Q: The starting design is a nanobody against a glutaredoxin from Gammaproteobacteria.

Target: MKLALHYYAACPFCQMVLRRLPELNIDVELRDVLSQPTFAQEQRQATGRSTVPCLRMESDDGTVSWMYESMDILQHLQKLAS

Starting nanobody: QLQLVESGGGLVQPGGSLRLSCEASGFIGNVYLTGWYRQAPGKQRELVAFILTGGGIYYADSVKGRFTISRDNAKNTVYLQMNSLRPEDTAIYYCAKYLRRSVDVDDDDYIYWGKGTPVTVSS

Computed backbone of the complex, before any changes:
């Protein structure tokens, strides 16, 4: 499972997720969608939404799924880390 | 109609203190957080601090230990106490209220901004 977080630094809801990542000891790629617009383009094409924070989850077979909402993302990451 | 008015900015010497206020008036709706941002000349606007309606607080690393965010719900006001000010804190300071729990990079009509209050830290 490869994990990436779509975010940008000025987004307060993104910061709620980001501040908790060091405590989880889980590998999450950080994708700043303002500095690298192709990340936002992939998200929009796949989901029809451009909101952040958004968690991208790629399974070993290459299947990609997406999760929205900072609290749902945190709950999911906590489950994966336990 | 919701209006946000910042006040308390000004000129101060390094090491000094200022207290910013963000007073809300009009219909506020479902506010999820109130944040303070700043923008220095030639730089992008940056997040300084926020307070969740439920009480959770965040500070940017550059201001931790020097700035304190607080609120007075009876006055519909959020404060930023700025101590130990440095020249690099010079900026226009804005408050913002978020009416949703996520940010759309293509659309920002759920964010309400004040007009800003200038802060200059110089000897």
């Amino acid at each position: 499972m490869k994990l990436a977080l779509h975010y940008y630094a000025a987004c307060p809801f993104c910061q709620m997720v980001l501040r908790r990542l060091p405590e989880l000891n889980i590998d999450v790629e950080l994708r700043d969608v303002l500095s690298q617009p192709t990340f936002a383009q992939e998200q929009r094409q796949a989901t029809g939404r451009s909101t952040v924070p958004c968690l991208r989850m790629e399974s070993d077979d290459g299947t990609v799924s997406w999760m929205y909402e900072s609290m749902d993302i945190l709950q999911h990451l906590q489950k994966l880390a336990s | 109609q919701l209006q946000l008015v910042e006040s308390g900015g000004g000129l101060v010497q390094p090491g000094g203190s200022l207290r910013l206020s963000c007073e809300a008036s009009g219909f506020i709706g479902n506010v999820y957080l109130t944040g303070w941002y700043r923008q220095a000349p030639g730089k992008q606007r940056e997040l300084v601090a926020f307070i969740l309606t439920g009480g959770g607080i965040y500070y940017a690393d550059s201001v931790k230990g020097r700035f304190t965010i607080s609120r007075d719900n009876a006055k519909n006001t959020v404060y930023l106490q700025m101590n130990s000010l440095r020249p690099e804190d010079t900026a226009i300071y804005y408050c913002a209220k978020y009416l949703r729990r996520s940010v759309d990079v293509d659309d920002d009509d759920y964010i309400y901004w004040g007009k800003g209050t200038p802060v200059t830290v110089s000897s």

How does it sit on the target?

A: Binder L33, F50 and Y98 gather around the helix carrying target P12, F13 and M16, while binder Y58 meets target Q15. In CDR3, V103 and V105 pair their backbones with target V52 and S50, and binder D106 forms a salt bridge with target R44. All structures and outcomes here are computed, not measured. Numbering runs sequentially along each chain, without an antibody scheme.

Q: What does Y58→K do in the binder's CDR2?

A: The variant ranks far worse than the start, which remains the incumbent, or best design so far. Tyrosine lies against target Q15 and hydrogen bonds to it. Lysine yields no reliable pose, so blaming the missing ring is only an inference.

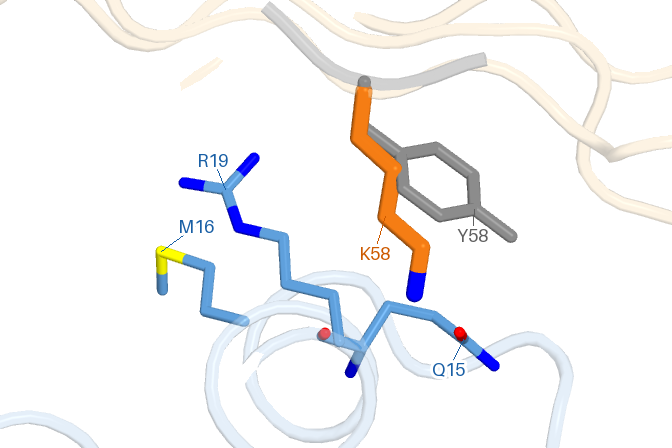
Y58→K laid onto the earlier pose, with the old side chain gray, the new one orange and target Q15, M16 and R19 blue. The close-ups each come from a single predicted structure, whose polar contacts are dashed; the description keeps to bonds found in a majority of the models.

Q: And Y32→F in CDR1?

A: It ranks about the same, and the incumbent stays. Either ring rests on target F13, suggesting that the hydroxyl adds little.

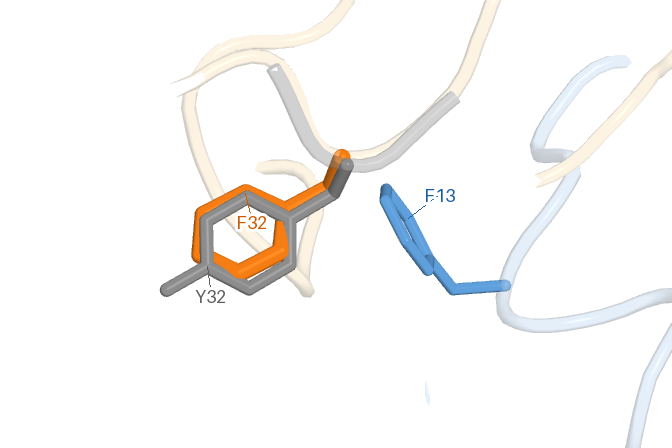
Y32→F beside target F13.

Q: What about L52→Y in CDR2 together with D106→S in CDR3?

A: The modelled interaction gets weaker. In the incumbent, L52 touches target M16, and binder D106 bonds to target R44 and S50. The variant cannot be placed with confidence, and neither substitution can be singled out.

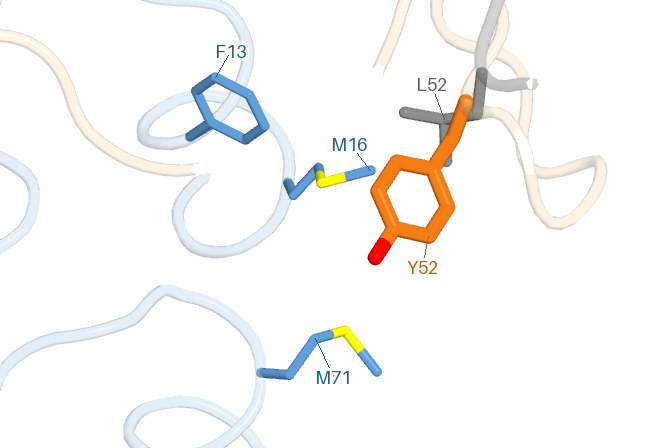
L52→Y with target F13, M16 and M71.

Q: How does L33→Y in CDR1 fare?

A: This is expected to be a far weaker binder. Leucine fits against target P12 and F13. The larger tyrosine may crowd them, though there is no dependable pose to confirm it.

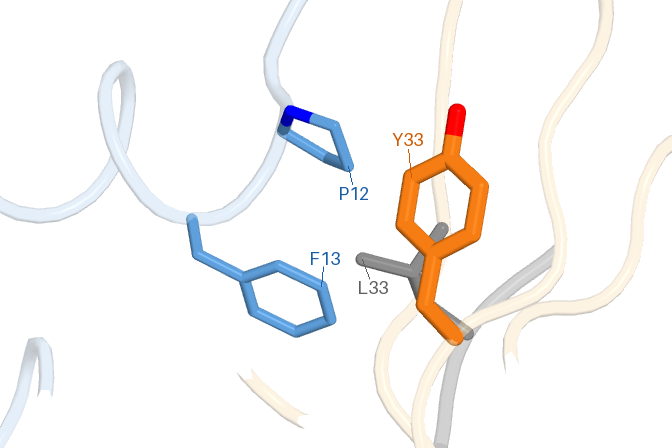
L33→Y beside target P12 and F13.

Q: What happens with S102→G in CDR3?

A: It ranks better and becomes the incumbent. Serine only grazes target F13, T51, V52 and E69, and glycine grazes the first three. Nearby, binder D104 moves its hydrogen bond from target S50 to T51, and binder V105 gains a backbone hydrogen bond to target S50, though some packing is lost. Glycine permits backbone angles that other residues resist, which may help the loop settle.

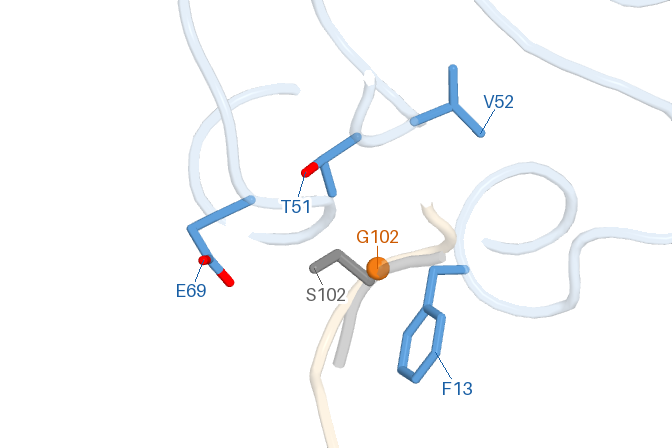
S102→G with target F13, T51, V52 and E69.

Q: With G102 carried forward, what does L33→A do?

A: The modelled interaction weakens. Alanine still reaches target F13 but loses target P12, as does binder L47. A methyl group is probably too short to cover this hydrophobic patch.

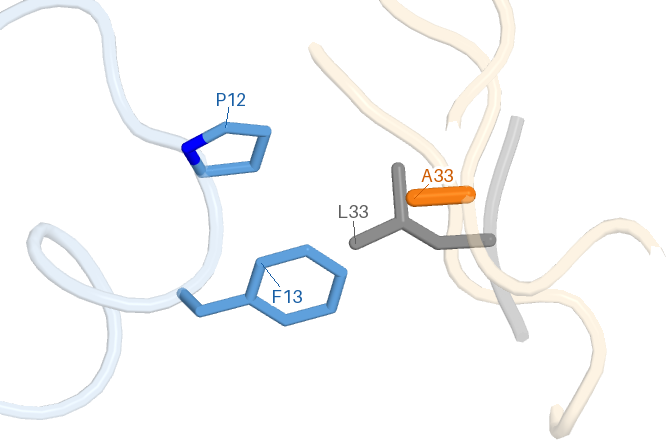
L33→A beside target P12 and F13.

Q: And Y32→P combined with Y98→F in CDR3?

A: The pair is expected to give a stronger binder, and both substitutions join the incumbent. Proline keeps only a faint touch on target F13, where tyrosine packed. Binder F98 covers target P12 and F13 as Y98 did, and binder V105 gains packing on target S50. Proline might stiffen CDR1, and phenylalanine suits a nonpolar surface, but their contributions cannot be separated.

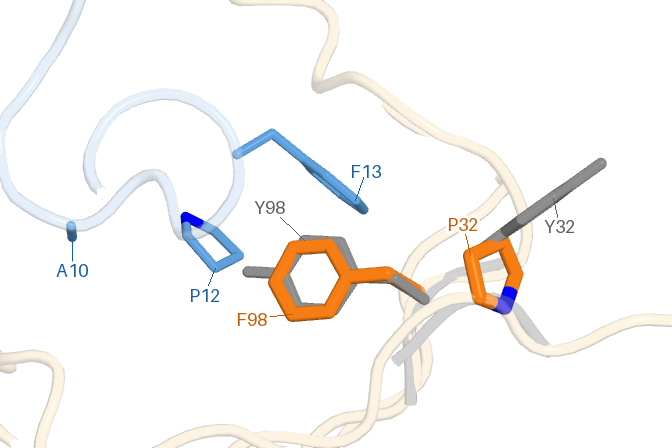
Y98→F and Y32→P with target A10, P12 and F13.

Q: What does P32→G do from there?

A: It ranks far worse. The light contact with target F13 disappears, and binder V105 loses a backbone hydrogen bond to target S50. Since proline hardly touches the target, the size of the drop may reflect a loosened CDR1.

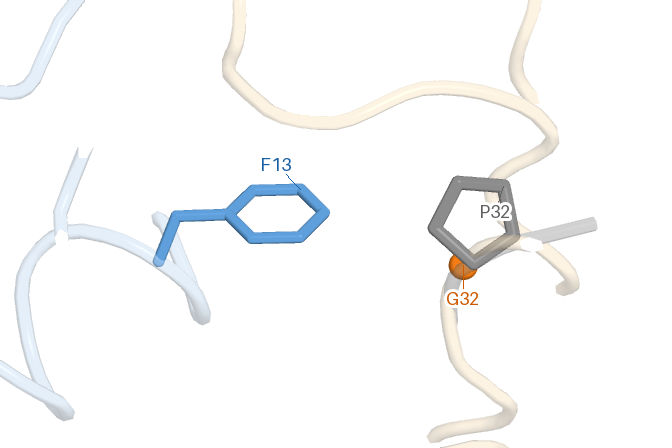
P32→G near target F13.

Q: How about Y58→F?

A: The modelled interaction is essentially unchanged, so the incumbent keeps tyrosine. Phenylalanine gives up the hydrogen bond to target Q15 but still lies against it. The ring seems to matter more than the hydroxyl.

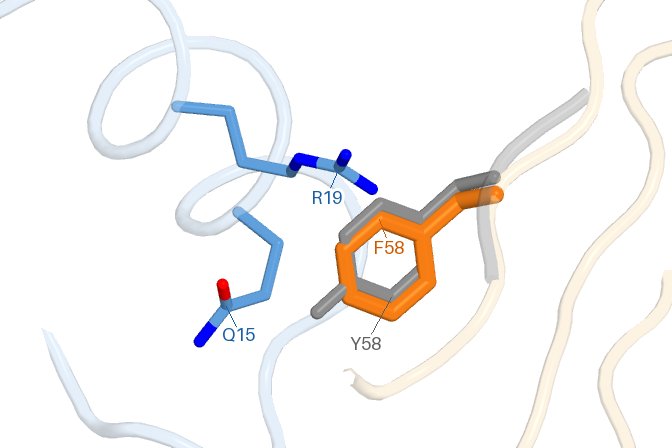
Y58→F with target Q15 and R19.

Q: What comes of Y58→I with D104→G?

A: The modelled interaction gets far weaker. Isoleucine touches target Q15, M16 and R19 but lacks tyrosine's hydrogen bond, and glycine drops aspartate's bond to target T51. Binder L33, F50 and V103 also lose their respective contacts with target P12, M16 and Y8. The interface appears to shift, and either substitution could be responsible.

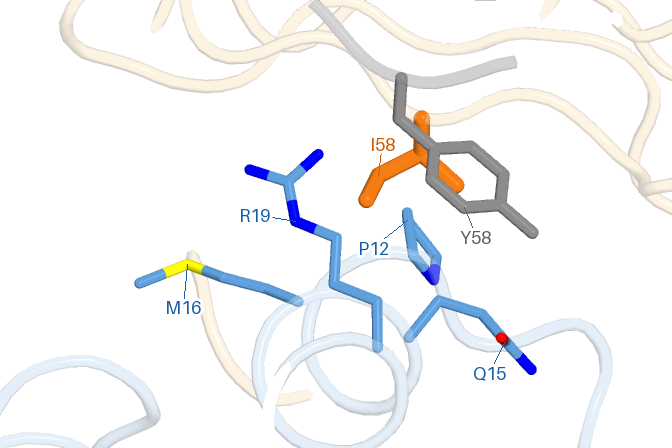
Y58→I among target P12, Q15, M16 and R19.

Q: And D104→L alone?

A: That variant ranks worse. Leucine trades the hydrogen bond to target T51 for packing on target S50 and T51 and a backbone bond to target Y8. Meanwhile, binder V105 loses its backbone bonds to target S50, and binder Y58 its bond to target Q15. The new contacts apparently do not repay those losses.

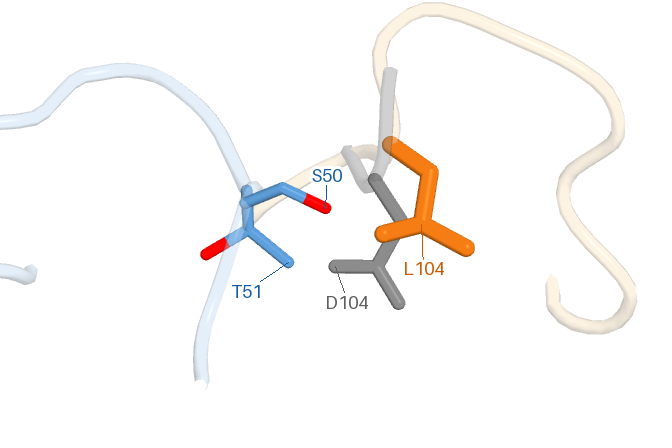
D104→L beside target S50 and T51.

Q: What is the effect of L33→I?

A: A far weaker binder is expected. Isoleucine meets target P12 and F13 just as leucine does, and binder V105 loses a backbone hydrogen bond to target S50. These contacts hardly explain so large a drop. Branching closer to the backbone may fit poorly here.

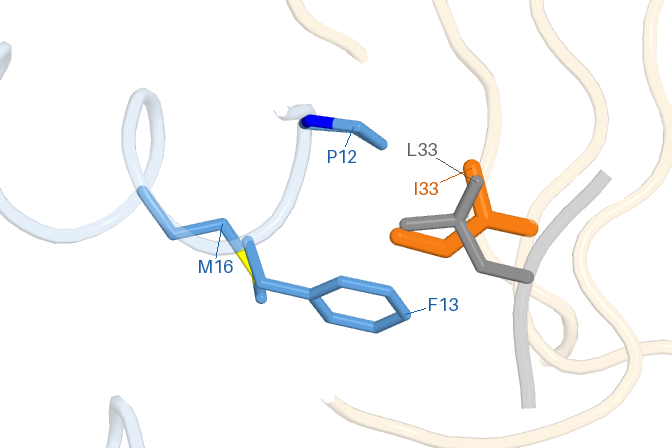
L33→I with target P12, F13 and M16.

Q: How does V103→W in CDR3 compare?

A: The modelled interaction gets stronger, making this the incumbent. Tryptophan retains valine's contacts with target Y8 and C11 and the backbone pairing with target V52, while extending to target A10 and P12. Its broad ring plausibly covers enough extra surface to outweigh the hydrogen bonds lost from binder D104 and V105 to target T51 and S50.

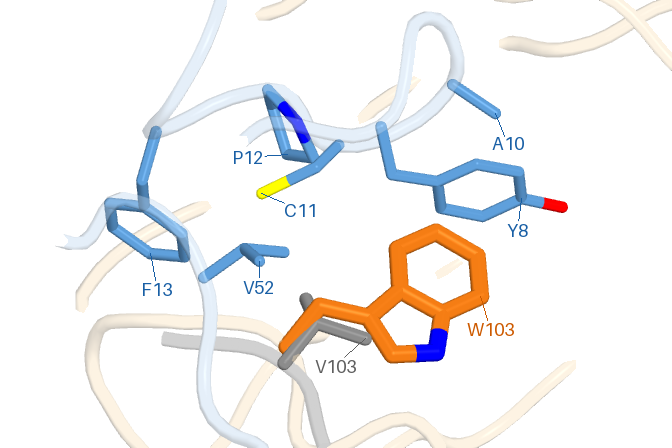
V103→W among target Y8, A10, C11, P12, F13 and V52.

Q: With W103 in place, what about D106→I?

A: It ranks about level with the incumbent, which keeps aspartate. Isoleucine stays against target S50 but forfeits the hydrogen bond there and the salt bridge to target R44. Those polar links may bring little net benefit, as often happens where water competes for them.

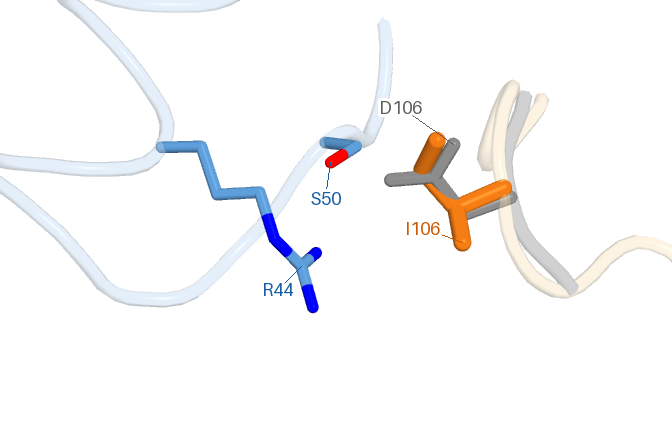
D106→I beside target R44 and S50.

Q: What does D104→S give?

A: The variant is expected to be a weaker binder. Aspartate now rests against target S50. Serine hydrogen bonds to that residue instead, and binder D106 stops packing on it. The cause is unclear, but an added hydrogen bond does not guarantee a better rank.

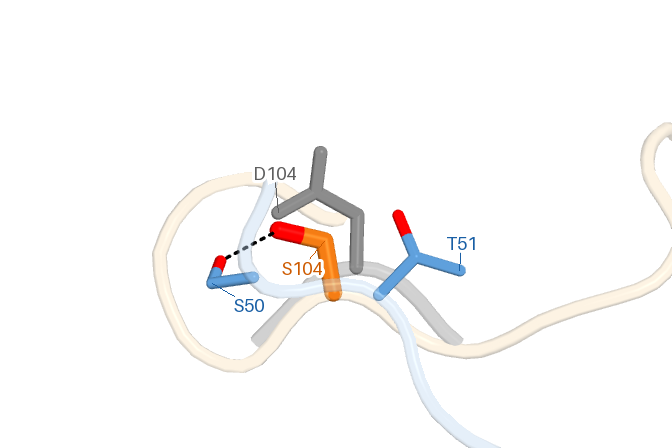
D104→S with target S50 and T51.

Q: And G102→M?

A: It ranks worse. Methionine presses on target T51, which glycine only brushes. Binder D104 gains contacts with target S50 and T51, while binder D106 loses its packing on target S50. A side chain here may push the loop into a less favorable arrangement.

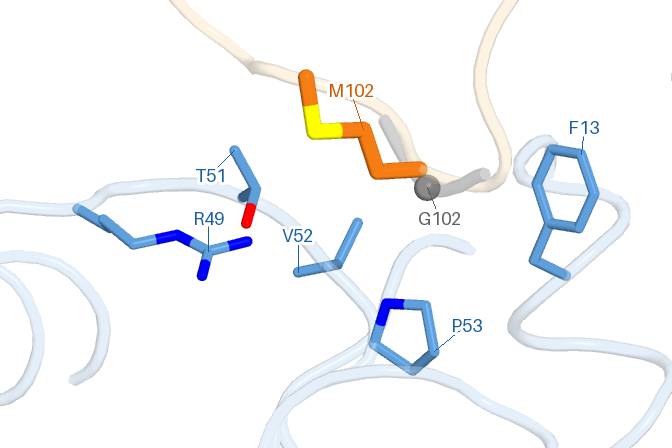
G102→M among target F13, R49, T51, V52 and P53.

Q: What happens when Y58→G accompanies F98→Y?

A: The modelled interaction gets weaker. Glycine leaves target Q15 and only skims target R19. Tyrosine preserves the contacts with target P12 and F13, while binder W103 loses target A10. Removing the ring at binder position 58 is a plausible cause, but this variant does not isolate it.

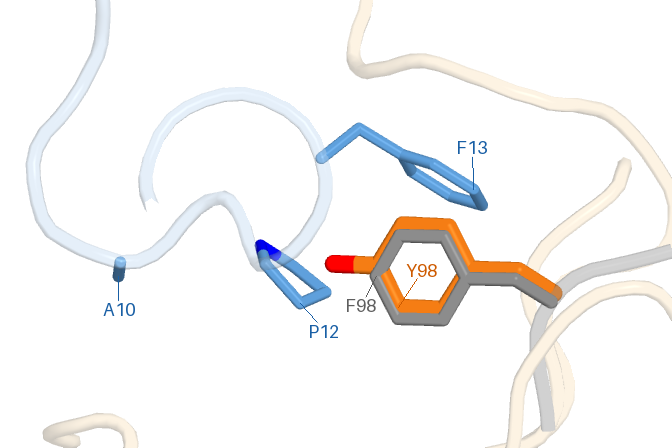
F98→Y with target A10, P12 and F13.

Q: How does G102→H fare?

A: It ranks worse than the incumbent. Like methionine, histidine turns a glancing contact with target T51 into packing, with the same changes at binder D104 and D106. That two different side chains behave alike supports the inference that this loop prefers glycine.

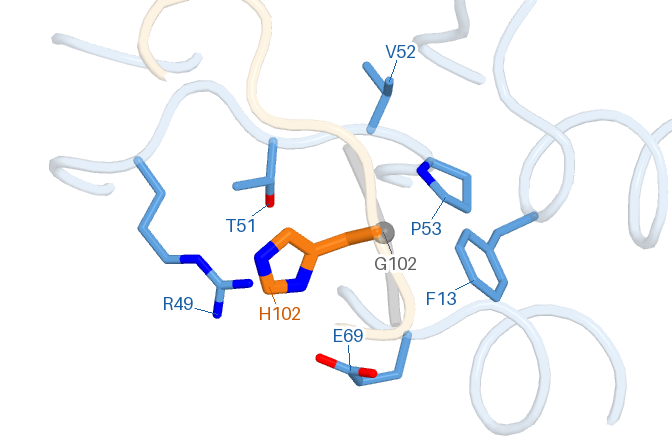
G102→H among target F13, R49, T51, V52, P53 and E69.

Q: Which design ranks best overall?

A: The one carrying Y32→P, Y98→F, S102→G and V103→W. It ranks far better than the start, and its interface is predicted with confidence.

Its sequence: QLQLVESGGGLVQPGGSLRLSCEASGFIGNVPLTGWYRQAPGKQRELVAFILTGGGIYYADSVKGRFTISRDNAKNTVYLQMNSLRPEDTAIYYCAKFLRRGWDVDDDDYIYWGKGTPVTVSS

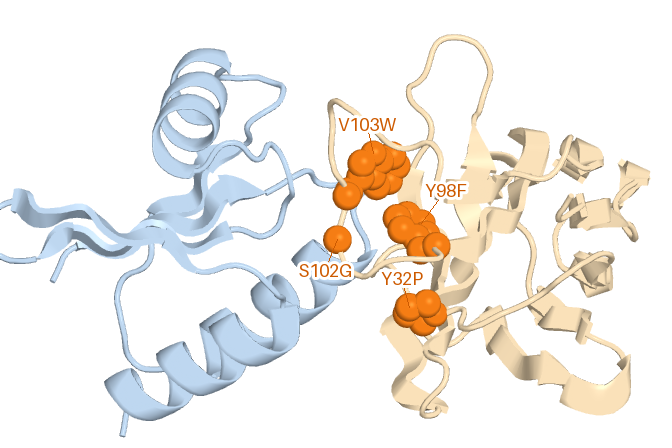
The whole final complex, with the target pale blue, the binder pale orange and side chains that differ from the start as orange spheres.

Q: So what does this target want from a binder?

A: The predictions favor closely fitted nonpolar cover over target P12, F13 and M16, supplied chiefly by binder L33, F50, L52 and F98. Shape matters at binder position 33, where leucine beats alanine, isoleucine and tyrosine. At binder 103 they favor a large aromatic that spans target Y8, A10, C11 and P12 while its backbone pairs with target V52. Target Q15 is best met by a ring at binder 58, either tyrosine or phenylalanine.

Other binder positions seem to support that fit: glycine at 102, aspartate at 104 beside target S50, and proline at 32, whose gain is seen only together with F98. The salt bridge from binder 106 appears dispensable when isoleucine takes its place. In the binder, the predictions argue against glycine at 32, lysine at 58, bulk at 102, and leucine or serine at 104, even where a substitution adds contacts.